The target is an SRPBCC family protein from Alphaproteobacteria.

Target sequence: MPSVEFNDVIDSDADHAWNVLKKFGEISKWHSDIAESRIDNELPDGMVGCVRKLILGDGGIIVERLLATDDVRRSLTYRFEEAPLPLDNYTLTVAVTPLTRERGSFIRWSATFDLREPDPEGKYEKLMQGLIIGGSDSLQAYLRQSR

Starting antibody Fv, numbered sequentially along each chain: VH: EVQLVQSGPELKKPGASVKVSCKASGYTSDYFIDNWVRQAPGQGLEWMGWILDGPSNITYADDFKGRFVFSLDTSVSTAYLQISSLKAEDTAVYYCERKDNDPNWGQGTLVTVSS VL: DIQVTQSPSSLSASVGDRVTITCITSTDVGDFANWYQQKPGKVPKLLISGLLIPKPGVPSRFSGSGSGTDFTLTISSLQPEDVATYYCLQYYNKISTFGQGTKVEIK

The two are predicted to dock like this:
């Protein structure tokens, strides 16, 4: 079972970053590669089981279900319900933790997935890691701007 | 299966306006993305911009801000490109593309601007 | 807008040759570039998405690679039906730009 992880230090306090991340249906406001997003199954945003529909910049469609959210630990977990990728059971957790001795926050992205076909060169691990890094960089750029 | 059918060819004089339509069939749609792409005779593809079904989500490429207006009528699953104050350099084939996980292109609409 | 430059502008190759087309962007676009094929007299067709997934029905001889500012489309063994113009498209930050195209012909 492939897994990917990306850890970074971001120049934002953890609660500010979490308040942006926890708005599950609003990802298009901060993620530069997502053209539009909305909650698509008539549940309140942030309720476990709510589903967001993402329209990518190239028109690709990803549908994601919120599996867990934790305001105390500033983490959420979601899975792909539909994606234009040859993988199954994609599950991602993001968490933001205050740094104990510095300003800023630690952000951790972790994901696991199954491959439909063999991938001996690790193409999809690299692809998914690149997408996660790009999203994290988009988030940091957004957080640096005044609101 | 989505099929995109565009309106027929247009012959216009400079200064006139034209409205190209792009009708989708077979599409289940709470969301549309329709890209508009131009190709002048013998030239490459130019991305003009896109329109997304949702609150006022239209983006134009820099060279197409002004005389080019995208619109959408979701009740008939039709996207429109209107070009005002036509110039000879607007002579081109105009394509609509519905981008999703199974993208499809309209057949193209030739707009000819000639005095 | 982000500038996109393809090279070469055209090429002529024999059946069975390996063909490589490159696409350079003016800024880092991550993985967000697509490749399109337009055969003479036909509408364009998406070959390779930015997620590096070949579209259904695209022959396995077509592959994409690259990230950041440098992208490559490779045809491992050119076939007569591959005569076309090929375009890269960057779509970073909700704004897209086509490269100028690469015309591929058979000798």

Every structure and binding outcome here is computed, and nothing has been measured.

The first design is heavy K99D + light F32Y, in CDR-H3 and CDR-L1. The starting antibody, our baseline, has no reliable pose, so neither old residue has known contacts. The variant's affinity probably sinks below the baseline. Its pose is uncertain too, leaving no contacts to explain why.

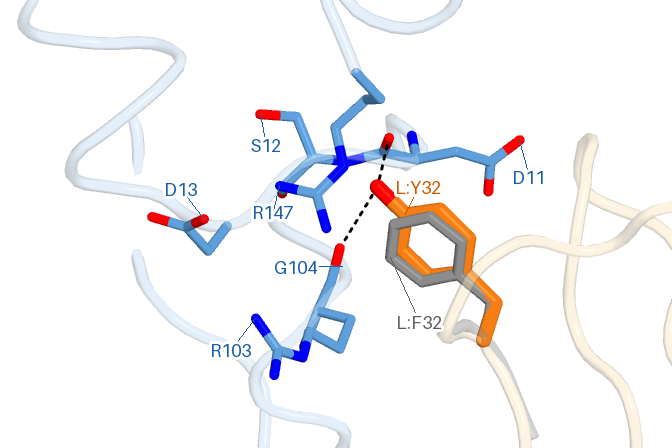
Light F32Y near target D11, S12 and R103, with the old binder laid onto the new pose (old side chain gray, new orange, target residues blue). The close-ups each come from a single predicted structure, whose polar contacts are dashed; a bond that most other predictions lack is treated as absent in the text.

Next comes heavy I33H + light Y91H + light K94I, changing CDR-H1 and CDR-L3 residues whose partners are also unknown. According to the prediction, these swaps make the binder worse at holding the target. No dependable pose emerges, and the blame cannot be divided.

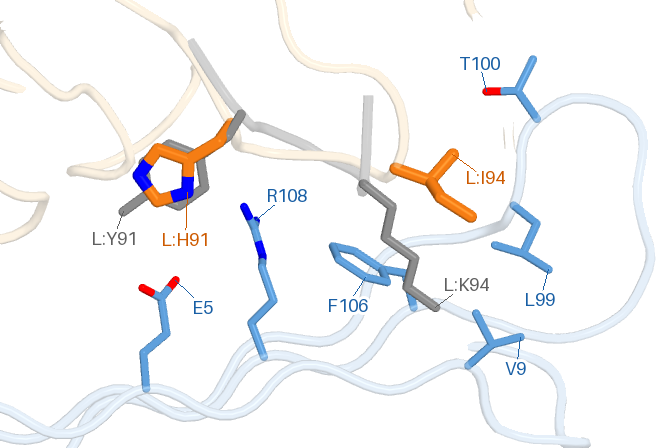
Light K94I and light Y91H near target E5, F106 and R108, with the old binder laid onto the new pose.

Heavy Y31D + heavy L52I + light K94Y touches CDR-H1, CDR-H2 and CDR-L3, again with no known contacts. It makes predicted binding weaker. The antibody's placement stays unresolved, so the cause does too.

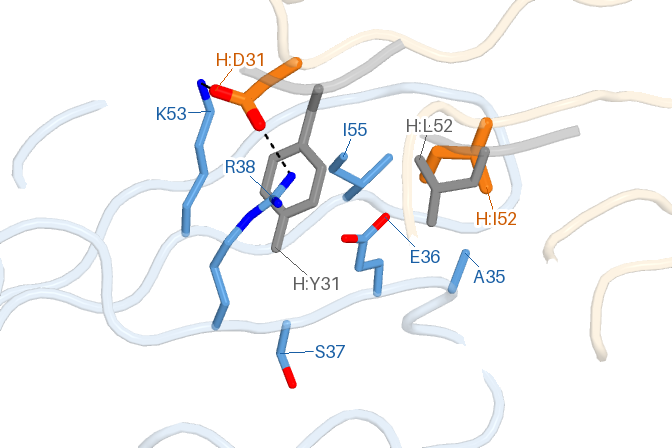
Heavy Y31D and heavy L52I with target E36, R38, K53 and I55.

Light Y91D alone trades a CDR-L3 aromatic, with no established partner, for an acid. Affinity is expected to fall below the baseline. Without a trustworthy pose, there is no structural explanation.

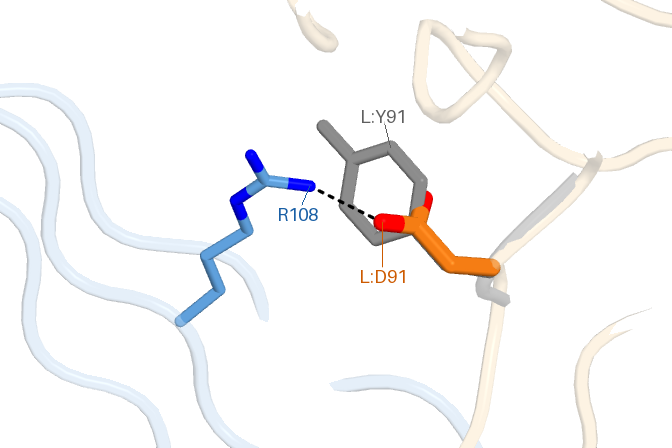
Light Y91D near target R108, with the old binder laid onto the new pose.

Light K94L replaces a CDR-L3 lysine, likewise unplaced, with leucine. According to the prediction, it makes the binder far better at holding the target. A defined pose appears, with light L94 resting against target D33 and A35. A compact nonpolar side chain plausibly fits here better than a long, charged one. Isoleucine and tyrosine brought no gain at this position, but both came with other swaps. This design becomes the baseline.

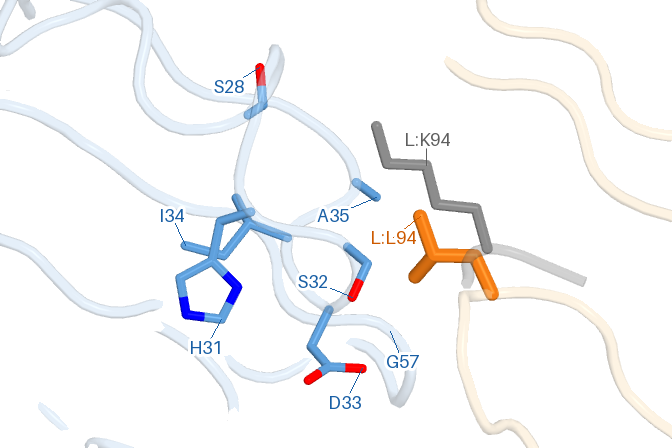
Light K94L with target S32, D33, I34 and A35.

Now take heavy I33Q + light F32L. Heavy I33 lies against target A35, I55 and G57, and light F32 against target D33 and L131. The pair makes modelled binding much weaker, and the pose becomes unreliable. Losing nonpolar surface at two contact points may be the cause, though either swap could dominate.

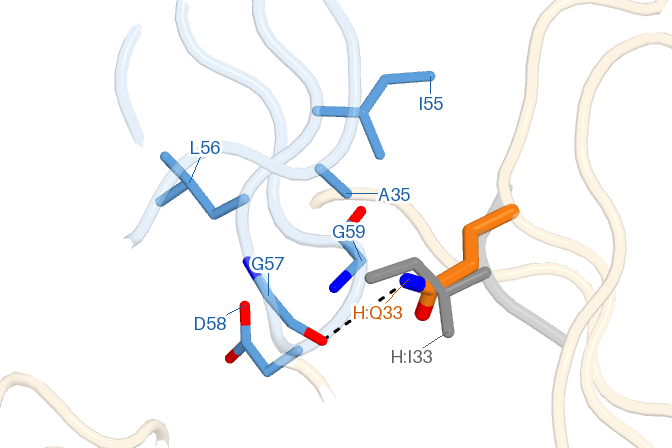
Heavy I33Q with target A35, I55 and G57.

Heavy D100L + light N34R + light S49K changes residues around target D58. Heavy D100 grazes target D58 and G59, light N34 brushes target D58, and light S49, in the framework, hydrogen-bonds to it. Predicted affinity drops far below the baseline, and no firm pose survives. Positive charges near an aspartate sound attractive, but these long side chains may not have room.

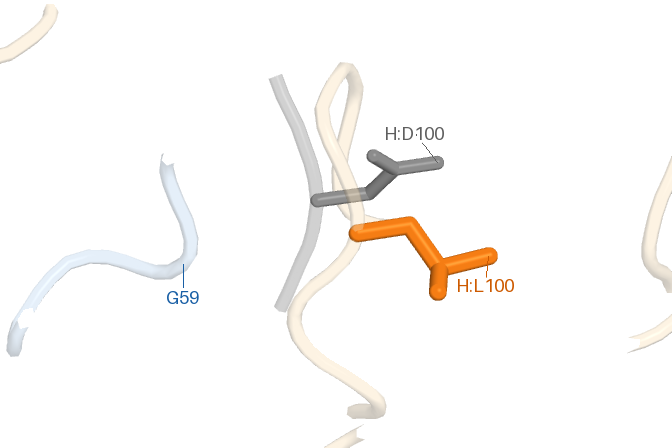
Heavy D100L near target G59, with the variant laid onto the earlier design's pose.

In heavy I33N + light L51W + light Y92H, the outgoing isoleucine touches target A35, I55 and G57, the CDR-L2 leucine touches target L127 and L131, and the tyrosine skims target D33. The prediction has this binder holding the target about as well as before. Light W51 extends to target L56, I62, P84 and L85, and light H92 hydrogen-bonds to target D33. However, heavy N33 only grazes the target, and heavy Y31 loses packing. Gains and losses may cancel, and the baseline stays.

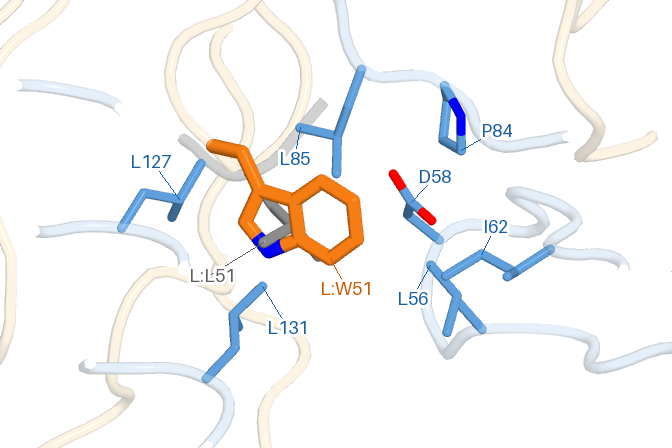
Light L51W with target L56, I62, P84, L85, L127 and L131.

Then there is heavy Y31W + heavy L52Y + light Y91T. Heavy Y31 covers target E36, R38, K53 and I55, and heavy L52 meets target A35, E36 and I55. Light Y91 sits on target G57 and D58, hydrogen-bonding to the latter. The combination makes computed binding much weaker and leaves the pose in doubt. Enlarging two residues against the same target strands might crowd them, but no swap is isolated.

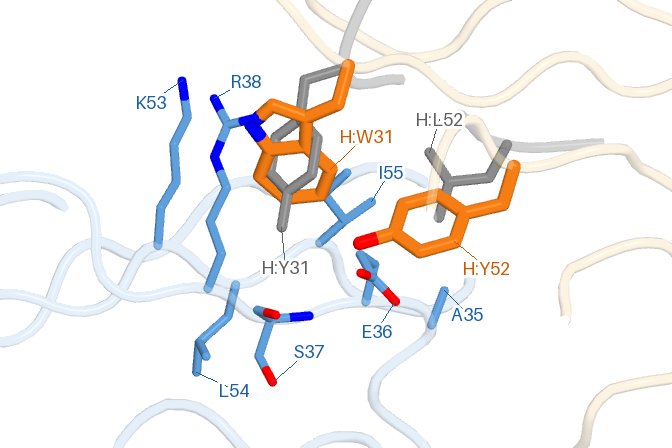
Heavy Y31W and heavy L52Y near target A35, E36, R38 and I55, with the variant laid onto the earlier design's pose.

Light D31T + light F32W + light G50S alters CDR-L1 and CDR-L2. The aspartate touches target L127, the phenylalanine touches target D33 and L131, and the glycine has no lasting contact. The variant's affinity probably slips below the baseline. Light W32 keeps the old partners and hydrogen-bonds to target D33, while light S50 bonds to target D58. Light T31 loses contact, and both heavy L52 and light L52 shed some packing, which may outweigh the new hydrogen bonds.

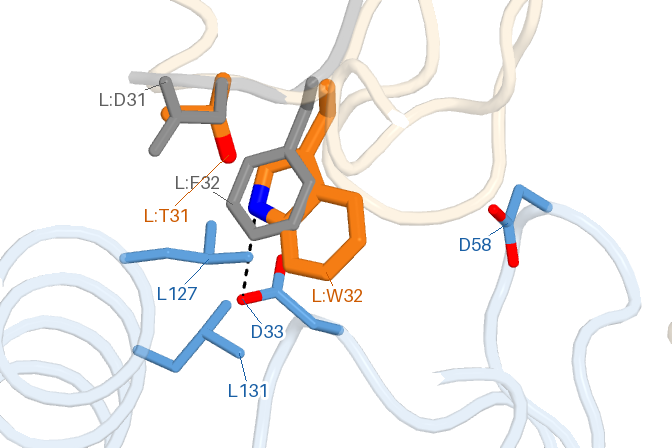
Light F32W and light D31T with target D33, D58, L127 and L131.

With light G30R + light D31F + light Y91V, the glycine starts without a steady partner, the aspartate rests on target L127, and the tyrosine meets target G57 and D58. According to the prediction, the binder gets better at holding the target. The pose shifts, and light R30 forms a salt bridge to target D33 and a hydrogen bond to target S32. Light F31 packs against target D33, L56 and L131, while light V91 keeps the tyrosine's packing without its hydrogen bond. An aromatic probably suits those leucines better than an acid, although the credit is shared. All three swaps carry forward.

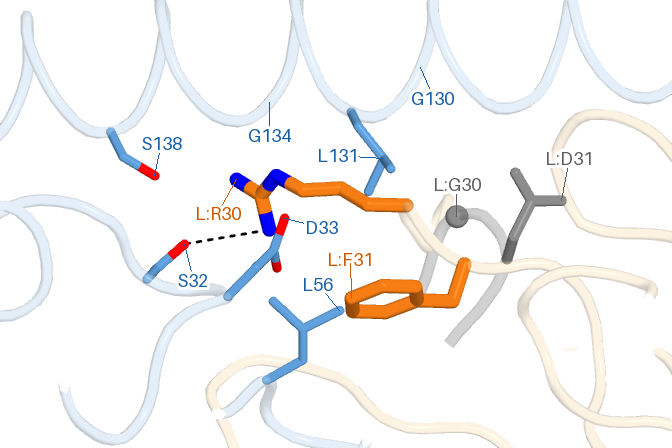
Light D31F and light G30R with target S32, D33, L56 and L131.

Next is light L52I + light K55H + light Y92H. Only the leucine has steady contacts, lying against target K123 and Y124 with a backbone hydrogen bond to Y124. These swaps make predicted binding stronger. Light I52 loses that bond but adds target L127, while neither histidine engages the target consistently. Light R30 moves its salt bridge from target D33 to D137, and light F31 reaches target L85. A better fit along the target helix may be responsible. This is the new baseline.

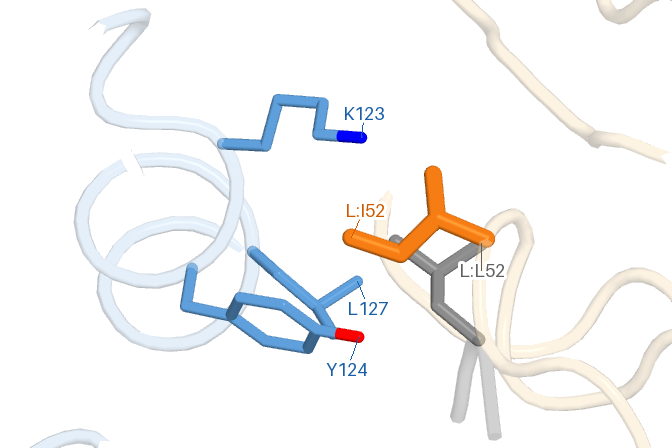
Light L52I with target K123, Y124 and L127.

Heavy Y31W by itself enlarges a ring that touches target E36, R38 and I55. Affinity probably stays level with the baseline. Tryptophan adds target S37 and K53, but heavy N57 loses its hydrogen bond to target E36 and heavy I33 leaves target A35. Extra bulk seems tolerated here without a net benefit, so the swap is dropped.

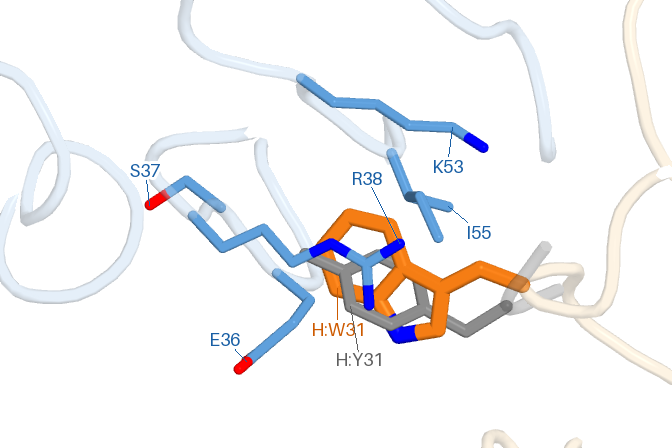
Heavy Y31W with target E36, S37, R38, K53 and I55.

Heavy Y31D + light I53V replaces that same tyrosine and trims a CDR-L2 residue touching target L85, P86 and L127. In the prediction, the pair makes the binder better at holding the target. Heavy D31 forms salt bridges with target R38 and K53, while light V53 retains only target P86. Charge pairing is the likeliest reason, though it is not isolated. Heavy Y31D also appeared in an earlier losing combination, so it may depend on an established pose. Both swaps join the baseline.

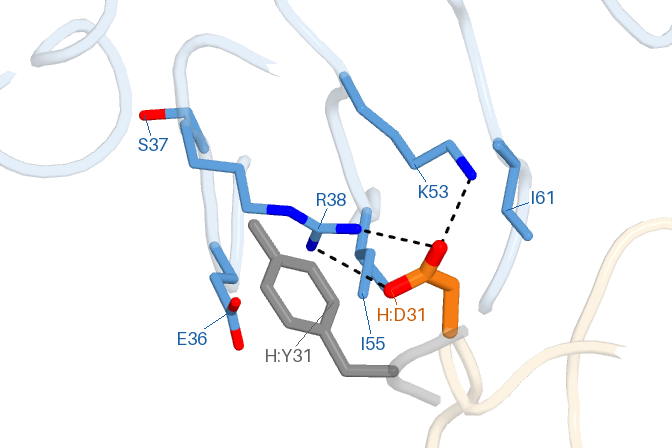
Heavy Y31D with target E36, R38, K53 and I55.

Light R30Y swaps out an arginine that lies along target G130 and I133 and forms a salt bridge with target D137. It makes modelled binding about the same. Tyrosine packs against target I133 and G134 and hydrogen-bonds to target D137, suggesting that a neutral donor can stand in for the charge. The baseline keeps arginine.

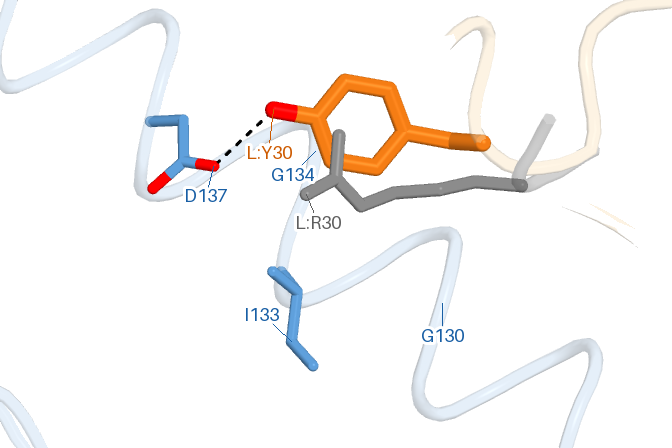
Light R30Y with target G130, I133, G134 and D137.

The best design overall carries heavy Y31D and light G30R + D31F + L52I + I53V + K55H + Y91V + Y92H + K94L. It has a confidently modelled interface and is predicted to bind far better than the start.

Final sequence: VH: EVQLVQSGPELKKPGASVKVSCKASGYTSDDFIDNWVRQAPGQGLEWMGWILDGPSNITYADDFKGRFVFSLDTSVSTAYLQISSLKAEDTAVYYCERKDNDPNWGQGTLVTVSS VL: DIQVTQSPSSLSASVGDRVTITCITSTDVRFFANWYQQKPGKVPKLLISGLIVPHPGVPSRFSGSGSGTDFTLTISSLQPEDVATYYCLQVHNLISTFGQGTKVEIK

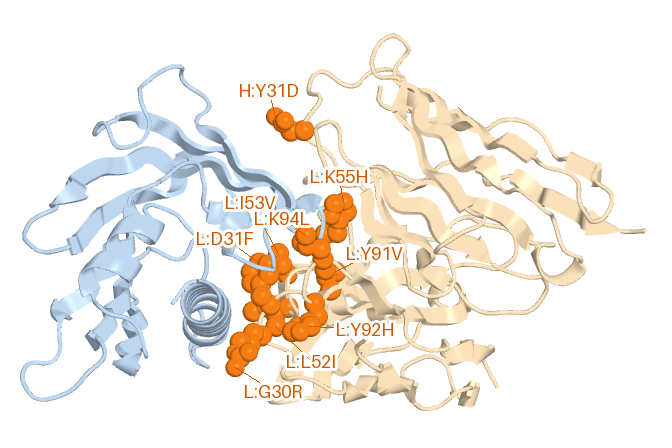
The final complex, with the target pale blue, the binder pale orange and side chains that differ from the start as orange spheres.

For this target, the predictions favor nonpolar packing with matched charges around it. The clearest preference is leucine at light 94, against target D33, I34 and A35. Phenylalanines at light 31 and 32, with light L51 and I52, cover the hydrophobic patch around target L127 and L131, and light V91 sits on target G57 and D58. Heavy I33 and L52 supply aliphatic packing around target I55.

On the polar side, the predictions favor an acid at heavy 31 facing target R38 and K53, and arginine or tyrosine at light 30 facing target D137. Heavy N57, heavy N101 and light N93 add hydrogen bonds to target E36, the I61 backbone and S32, respectively.

They disfavor lysine at light 94 and, on evidence from combined swaps only, replacing light F32 or heavy L52, or crowding target D58 with long basic side chains. Larger rings and extra hydrogen bonds often bring no predicted gain when packing is lost elsewhere.